# A Nanobody at the Helical Surface of a Phage Tail Assembly Chaperone

A tyrosine, sharing a helix with two nearby phenylalanines, was the most distinctive residue of the site examined here. It belonged to the target, the phage tail assembly chaperone protein (TAC) from Lactobacillales. Every structure and binding outcome described below was predicted by computation rather than measured.

Target sequence: MIEEQLIERLPKEPTVKQVRLALKFGKDFAQMEKMRTNTTDDVQSMDCYLEVIDSTVEFIKVILKLKPKETSELEEWTMERLIGLAFTLFYKLVNPTGVQTESSLEEVEKK

Starting nanobody (VHH) sequence: QGQLVESGGGLVQPGGSLRLSCADAGSMSLMDAYGWYRQAPGKERELVARIANPLLIDYADFVKGRFTISRDNAKSTLYLQMNSLKPEDTAMYYCAKLEYPNISGEFDYWGQGTRVTVSA

Here is the predicted structure of the unmutated complex.
């Protein structure tokens, strides 16, 4: 799977459902990261980290409608690649700066 | 409570290069987004480049191919490598941070700026 092709699955205008899913992901991610860093129990910290991974994979799976083989392929990615894709999707769906350039749209659409 | 401090500005000849740095006194997280903006005298502040993660980097059309934005989360530092500088790049350059989970469209923190002057 190539991230630029995956990102192309998003419509130009996100639906309310997609924005809700993105906001839920962002909120849950922040809460789990806070719990992970605040615990003094190493096993608990690892469990929180596993929950971050699982929540991130689930978000990508749901928003991109990944097939089972595609979801399994994410397990071969680095954490930085996985989180990078998740937050790319988050920022495109929420679009907090409200600005898109023709260059950015053309790059995504051409794939 | 974030505080952003730019550095690396100065006087440079046309065609020259500068690297701007922006130190974030807070933590730089993978969840945060950053941008470089510039303002020339008598003009409105305009986007130069923004970065959310390696996959979401946007450059203004006037920058294409000459500037590179990057971030080093371990050093809590944002960079702007500026090559092939032109006199029209003369401006005050500001870094800005959008701290997750801010979705208002308004940046949380702005630096004080660093001046870039491109002249013969």
């Amino acid at each position: 799977m190539i991230e630029e092709q995956l990102i192309e699955r998003l419509p130009k205008e996100p639906t309310v459902k997609q924005v809700r899913l993105a906001l839920k992901f962002g909120k849950d991610f922040a809460q789990m990261e806070k719990m992970r860093t605040n615990t003094t129990d190493d096993v608990q910290s690892m469990d929180c980290y596993l929950e971050v991974i699982d929540s991130t994979v689930e978000f990508i799976k749901v928003i991109l409608k990944l097939k089972p083989k595609e979801t399994s392929e994410l397990e071969e990615w680095t954490m930085e690649r996985l989180i990078g894709l998740a937050f790319t999707l988050f920022y495109k769906l929420v679009n907090p700066t409200g600005v898109q350039t023709e260059s950015s749209l053309e790059e995504v659409e051409k794939k | 409570q974030g505080q952003l401090v730019e550095s690396g500005g100065g006087l440079v000849q046309p065609g020259g290069s500068l690297r701007l740095s922006c130190a974030d006194a807070g933590s730089m997280s993978l969840m945060d987004a950053y941008g470089w903006y510039r303002q020339a005298p008598g003009k409105e502040r305009e986007l130069v480049a923004r970065i959310a993660n390696p996959l979401l980097i946007d450059y203004a059309d006037f920058v294409k191919g000459r500037f590179t934005i990057s971030r080093d989360n371990a050093k809590s530092t944002l960079y702007l490598q500026m090559n092939s500088l032109k006199p029209e790049d003369t401006a005050m350059y500001y870094c800005a941070k959008l701290e997750y989970p801010n979705i208002s469209g308004e940046f949380d923190y702005w630096g004080q700026g660093t001046r870039v002057t491109v002249s013969a």

Residues were numbered sequentially along each chain, not by an antibody scheme. All substitutions were in the nanobody, and each mutant was made from and compared with the baseline, the best design up to that point.

## 1. Y100->F

Y100 lay in CDR3 of the starting nanobody, which could not be placed reliably on the target. Substituting phenylalanine was predicted to improve binding, and the mutant became the baseline. F100 nestled against target G26, F29, A30, F87 and F90. This largely nonpolar patch probably suited a ring without a hydroxyl, a group that is costly to remove from water.

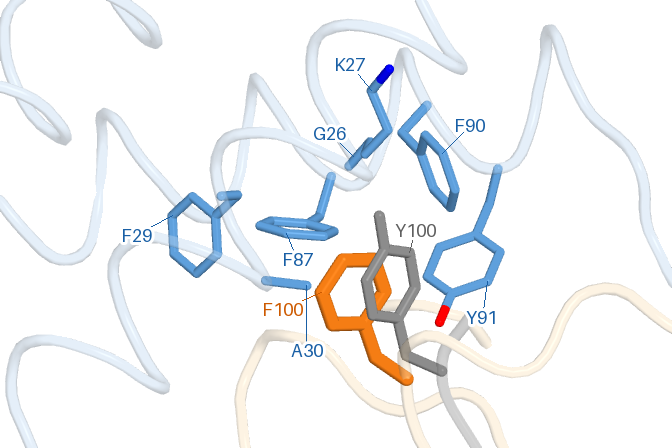
Y100->F beside target G26, F29, A30, F87 and F90, with the old side chain gray, the new one orange and target residues blue. In every panel, a dashed line is a polar contact in that particular model; the text goes by what most predictions agree on, which may be fewer bonds.

## 2. A33->I and E106->K

A33 in CDR1 rested on target Y91, while E106 in CDR3 had no lasting contact. Predicted affinity increased, and both substitutions were carried forward. In a shifted pose, I33 reached target Y91 and P96, K106 grazed target Q100, and nanobody R50 met target T97. The larger nonpolar surface of isoleucine may have helped, but its effect could not be separated from the charge reversal.

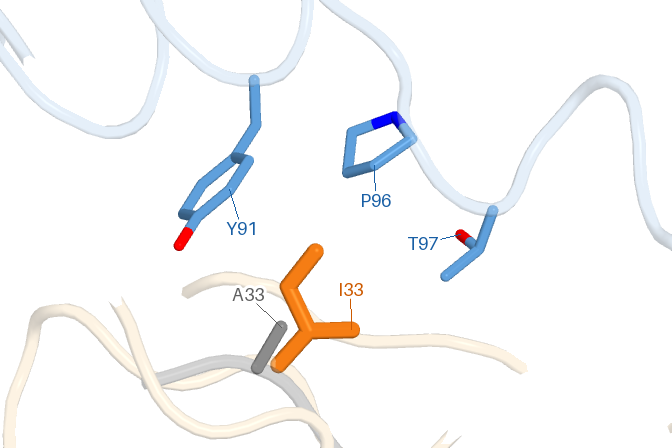
A33->I with target Y91, P96 and T97.

## 3. M31->D and L55->Y

M31 in CDR1 lay against target F29 and F87, its backbone hydrogen-bonded to target Y91. L55 in CDR2 touched target E3, E4 and I7. Predicted binding was much weaker, and the baseline stood. No reliable binding arrangement emerged. Placing a charged aspartate against aromatic rings was a plausible cause, although this pair alone could not establish it.

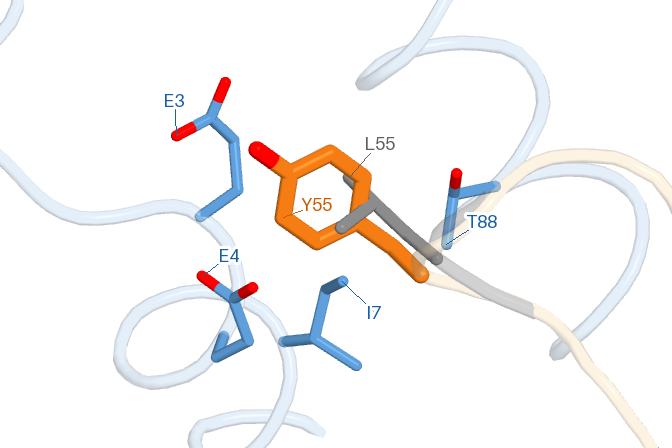
L55->Y, overlaid on the baseline pose, near target E3, E4 and I7.

## 4. P101->I and I103->V

Within CDR3, P101 contacted target A30, and I103 contacted target F90, V94 and P96. Together the substitutions were predicted to impair binding severely, and neither was kept. The mutant had no dependable pose. Losing proline may have loosened the loop, while the shorter valine may have covered less of the hydrophobic surface.

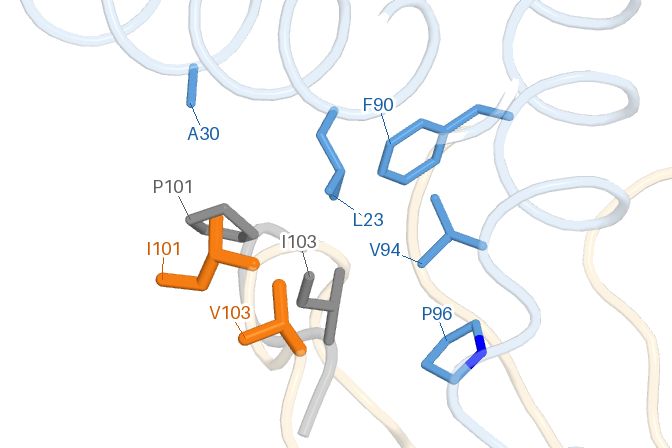
P101->I and I103->V, overlaid on the baseline pose, with target A30, F90, V94 and P96.

## 5. A52->Y and F100->Y

A52 in CDR2 touched target Y91, and F100 in CDR3 sat against target G26, A30, F87 and F90. Predicted affinity decreased, leaving the baseline in place. Y52 retained the contact with target Y91 and hydrogen-bonded to target N95, while Y100 stayed in its patch and bonded to the backbone of target G26. The pose shifted, however, and nanobody L98 lost target P96. The new bonds perhaps failed to repay the cost of desolvating the hydroxyls.

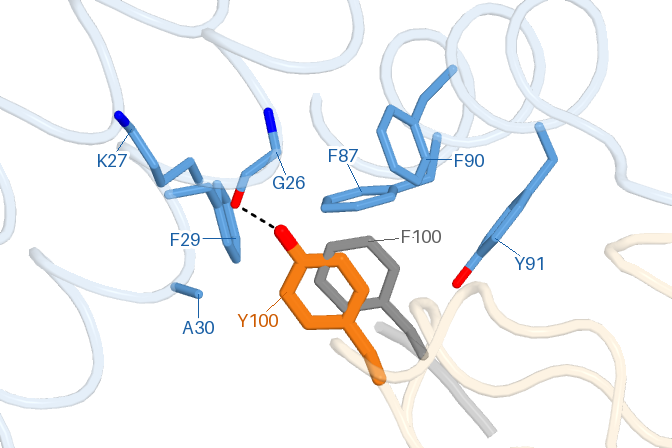
F100->Y among target G26, F29, A30, F87 and F90.

## 6. R50->K and F107->Y

R50 in CDR2 hydrogen-bonded to target N95 and T97, and both it and F107 in CDR3 leaned on that threonine. Predicted binding was essentially unchanged, so the baseline was retained. K50 still touched target T97 but made no hydrogen bond, and Y107 had no persistent partner. The lost interactions apparently contributed little.

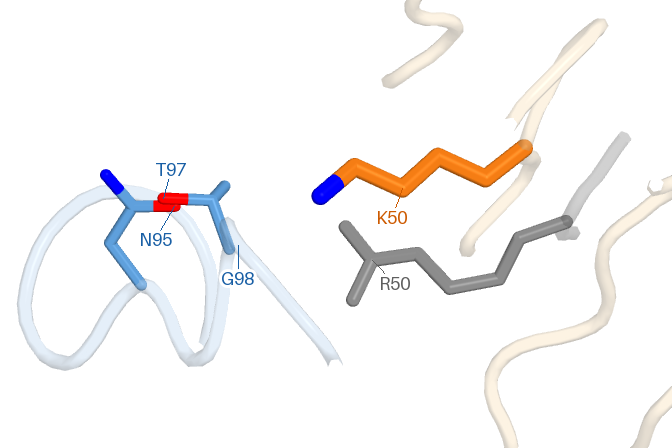
R50->K near target N95, T97 and G98.

## 7. L55->G

This substitution removed the CDR2 side chain that lay across target E3, E4 and I7. It was predicted to impair binding and was set aside. G55 only brushed target I7 and T88. As the pose moved, nanobody L30 and R50 lost target I83 and T97, respectively, while nanobody L47 met target V99 and nanobody G105 formed a backbone-to-backbone hydrogen bond with target P96. These gains seemingly could not replace the packing that leucine had supplied.

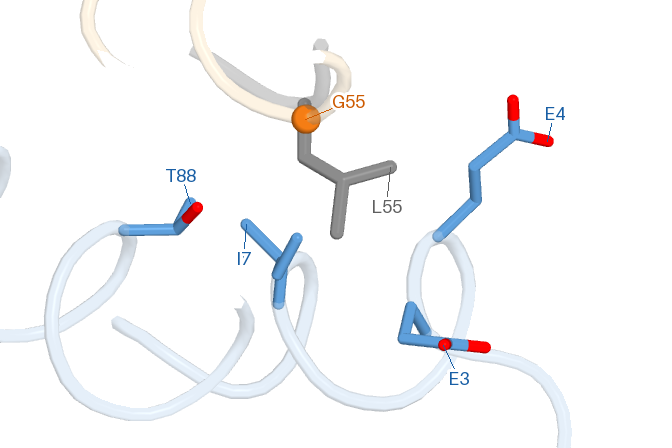
L55->G with target E3, E4, I7 and T88.

## 8. L98->G and P101->F

The CDR3 residues L98 and P101 touched target P96 and A30, respectively. Predicted affinity decreased sharply, and the mutant was dropped. It could not be positioned with confidence. Introducing glycine and removing proline both free the backbone, so the loop may have lost its shape.

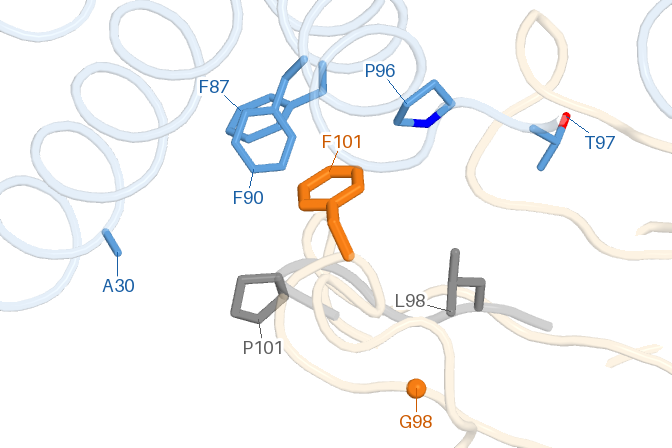
L98->G and P101->F with target A30, F87, F90 and P96.

## 9. N53->R and S104->R

N53 in CDR2 hydrogen-bonded to target T88 and the backbone of target G84. In CDR3, the backbone of S104 bonded to target Q100. Predicted binding was far weaker, and the baseline held. The hydrogen bonds disappeared: R53 merely skimmed target E80 and T88, and R104 skimmed target P96. Nanobody L30 also lost target I83. Arginine was probably too long to reproduce asparagine's fit against the helix, though either substitution could have contributed.

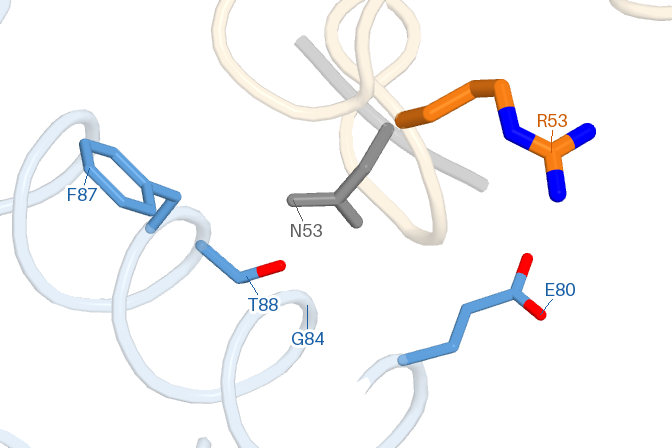
N53->R beside target E80, G84, F87 and T88.

## 10. L55->Q and P101->L

L55 in CDR2 covered target E3, E4 and I7, and P101 in CDR3 met target A30. A large decrease in predicted affinity followed, and the pair was discarded. No trustworthy pose remained to explain it. Glutamine made position 55 more polar, but the recurring loss of proline in severely weakened mutants suggested a role for CDR3 shape.

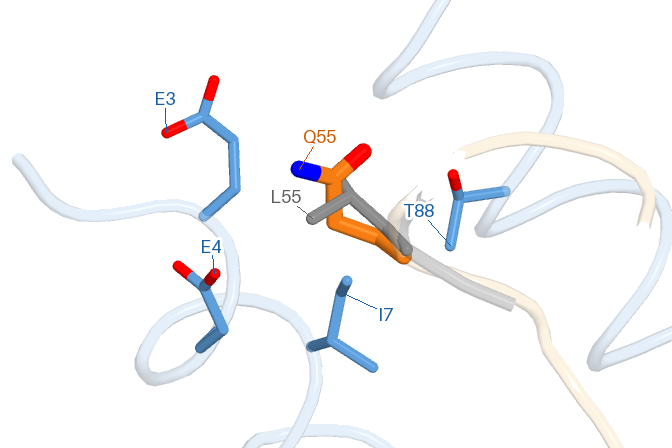
L55->Q, overlaid on the baseline pose, near target E3, E4 and I7.

## 11. P101->L and I103->D

In the baseline CDR3, P101 adjoined target A30 and I103 lay on target F90, V94 and P96. The substitutions were predicted to impair binding greatly and were not adopted. Again the complex had no reliable geometry. Besides any effect of removing proline, aspartate would have brought a charge to a nonpolar surface.

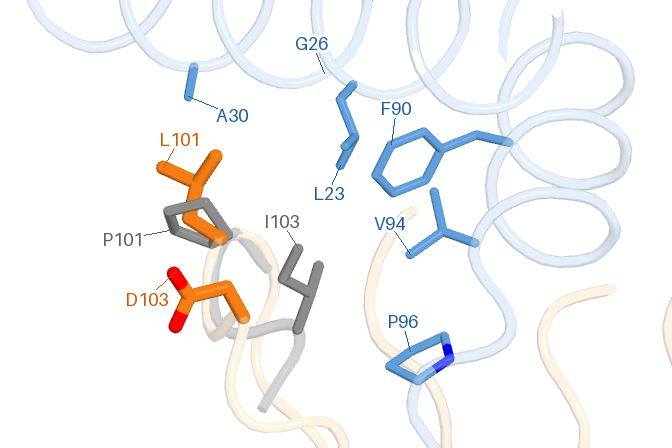
P101->L and I103->D, overlaid on the baseline pose, with target A30, F90, V94 and P96.

## 12. L55->Y

Here tyrosine alone replaced the CDR2 leucine that contacted target E3, E4 and I7. Predicted affinity stayed about level, and the baseline kept leucine. Y55 touched the same residues, suggesting that either bulky side chain could serve. The large loss in mutant 3 therefore pointed to M31->D, alone or in combination.

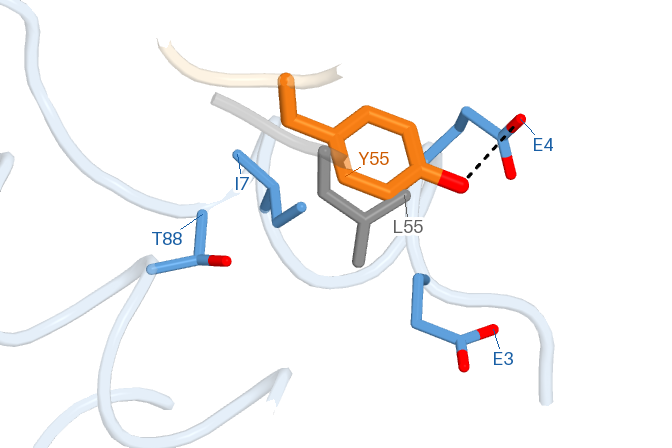
L55->Y with target E3, E4, I7 and T88.

## 13. I33->W and A52->L

I33 in CDR1 and A52 in CDR2 both touched target Y91, and I33 also reached target P96. Predicted binding was stronger, making this mutant the new baseline. W33 and L52 both pressed against target Y91, with L52 extending to target F87. Nanobody L56 moved from target Y91 to T88, and nanobody L98 lost target P96. Larger hydrophobic side chains probably fitted the aromatic helix more fully, although neither substitution was tested alone.

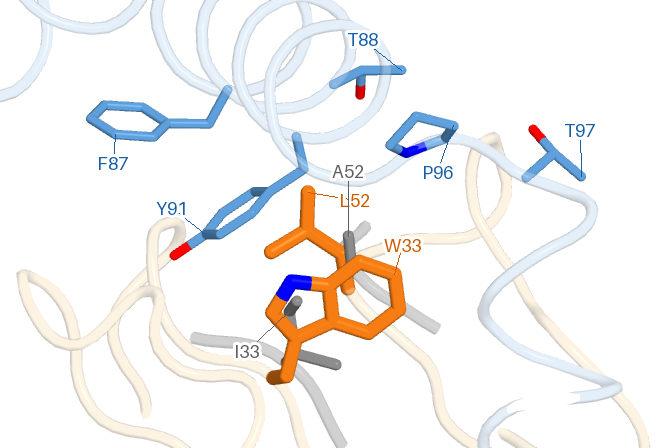
I33->W and A52->L beside target F87, T88, Y91 and P96.

## 14. N53->S

N53 in CDR2 bridged target T88 and the backbone of target G84 through hydrogen bonds. With serine, predicted affinity decreased, so asparagine stayed. S53 preserved the bond to target T88 but not that to G84. Serine was presumably too short to span these partners as the amide had done.

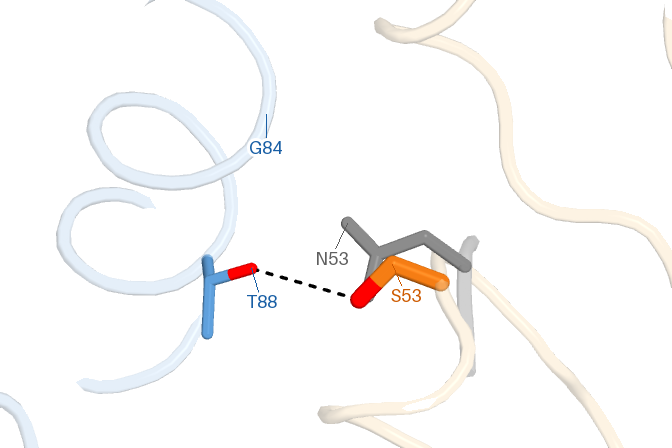
N53->S with target G84 and T88.

## 15. S104->G and K106->G

Neither S104 nor K106 in CDR3 had a persistent target contact in this baseline. The double substitution was predicted to impair binding and was not retained. The glycines also lacked steady partners, and the pose shifted. Contacts did not explain the result, though added loop flexibility was one possibility.

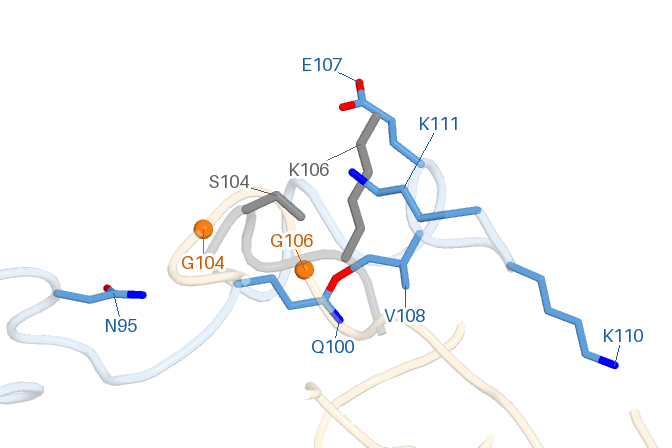
S104->G and K106->G with target N95, Q100, E107 and V108.

## 16. L30->R and G105->H

L30 in CDR1 rested against target E80 and I83, whereas G105 in CDR3 had no stable contact. Predicted binding became much weaker, and the baseline was unchanged. R30 kept leucine's partners, H105 met target N95, and nanobody framework residue Y37 reached target E102 in an altered pose. The contacts gave no clear reason for the loss. A charge beside target I83 or the loss of glycine's backbone freedom might have been responsible.

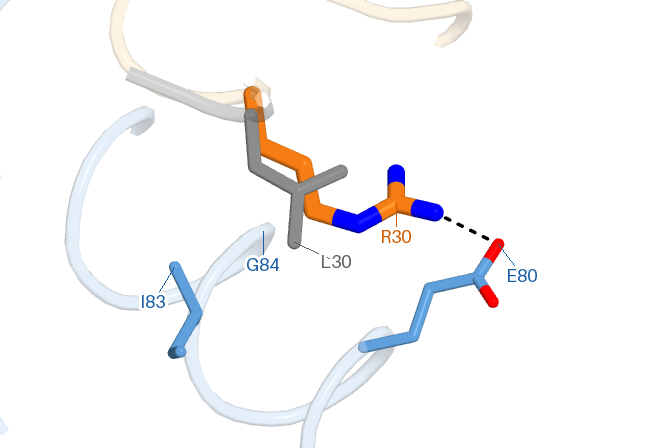
L30->R beside target E80, I83 and G84.

## 17. R50->Y and F100->Y

R50 in CDR2 had no steady partner in this baseline, while F100 in CDR3 contacted target G26, F29, A30, F87 and F90. Predicted affinity decreased, and neither substitution was kept. The pose shifted, bringing nanobody Y50 and F107 onto target V99. Y100 hydrogen-bonded to the backbone of target G26 but lost target F29. Although the pair did not isolate position 100, the result agreed with the preference for phenylalanine in mutant 1.

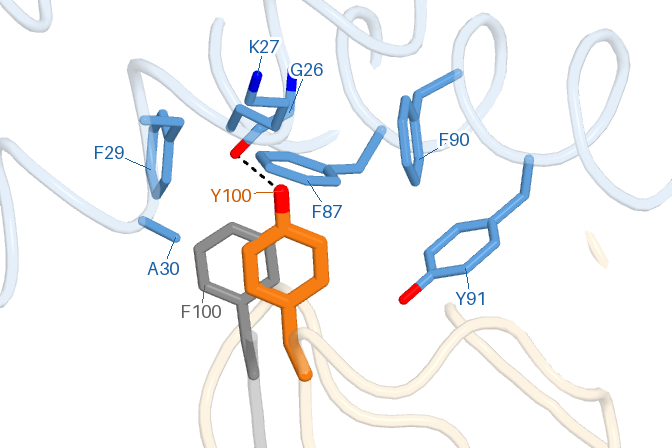
F100->Y with target G26, F29, A30, F87 and F90.

## What the predictions favored

Mutant 13 was the best design overall, with a confidently modelled interface and far stronger predicted binding than the start. Its net substitutions were A33->W, A52->L, Y100->F and E106->K.

Final nanobody sequence: QGQLVESGGGLVQPGGSLRLSCADAGSMSLMDWYGWYRQAPGKERELVARILNPLLIDYADFVKGRFTISRDNAKSTLYLQMNSLKPEDTAMYYCAKLEFPNISGKFDYWGQGTRVTVSA

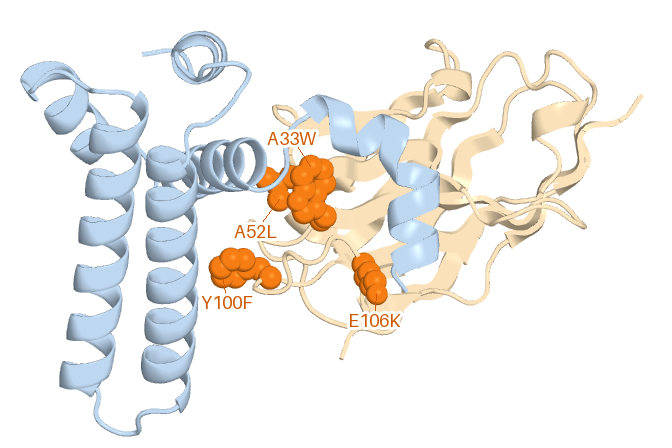
The final complex, with the target pale blue, the nanobody pale orange and side chains that differ from the start as orange spheres.

The predictions favored hydrophobic coverage of target F29, F87, F90 and Y91. The nanobody supplied it through M31, the W33 and L52 pair, I103 and F100, where phenylalanine was preferred to tyrosine. Beside this core, nanobody N53 provided an amide that reached both target G84 and T88.

At the edges, nanobody position 55 favored a bulky side chain, leucine or tyrosine, against target E3, E4 and I7. Nanobody L30 lay on target E80 and I83, and nanobody P101 on target A30. Contacts from nanobody L56 to target T88 and K92, and from nanobody Y37 to target V108, went untested.

The clearest things to avoid in the nanobody were a hydroxyl on the ring at 100, serine at 53, glycine at 55 and, by inference, aspartate at 31. On the evidence of paired substitutions only, the predictions also disfavored replacing P101, adding glycines to CDR3, and placing charges at 30, 53 or 103. Overall, they favored close nonpolar packing on the target's aromatic rings over extra hydrogen bonds around them.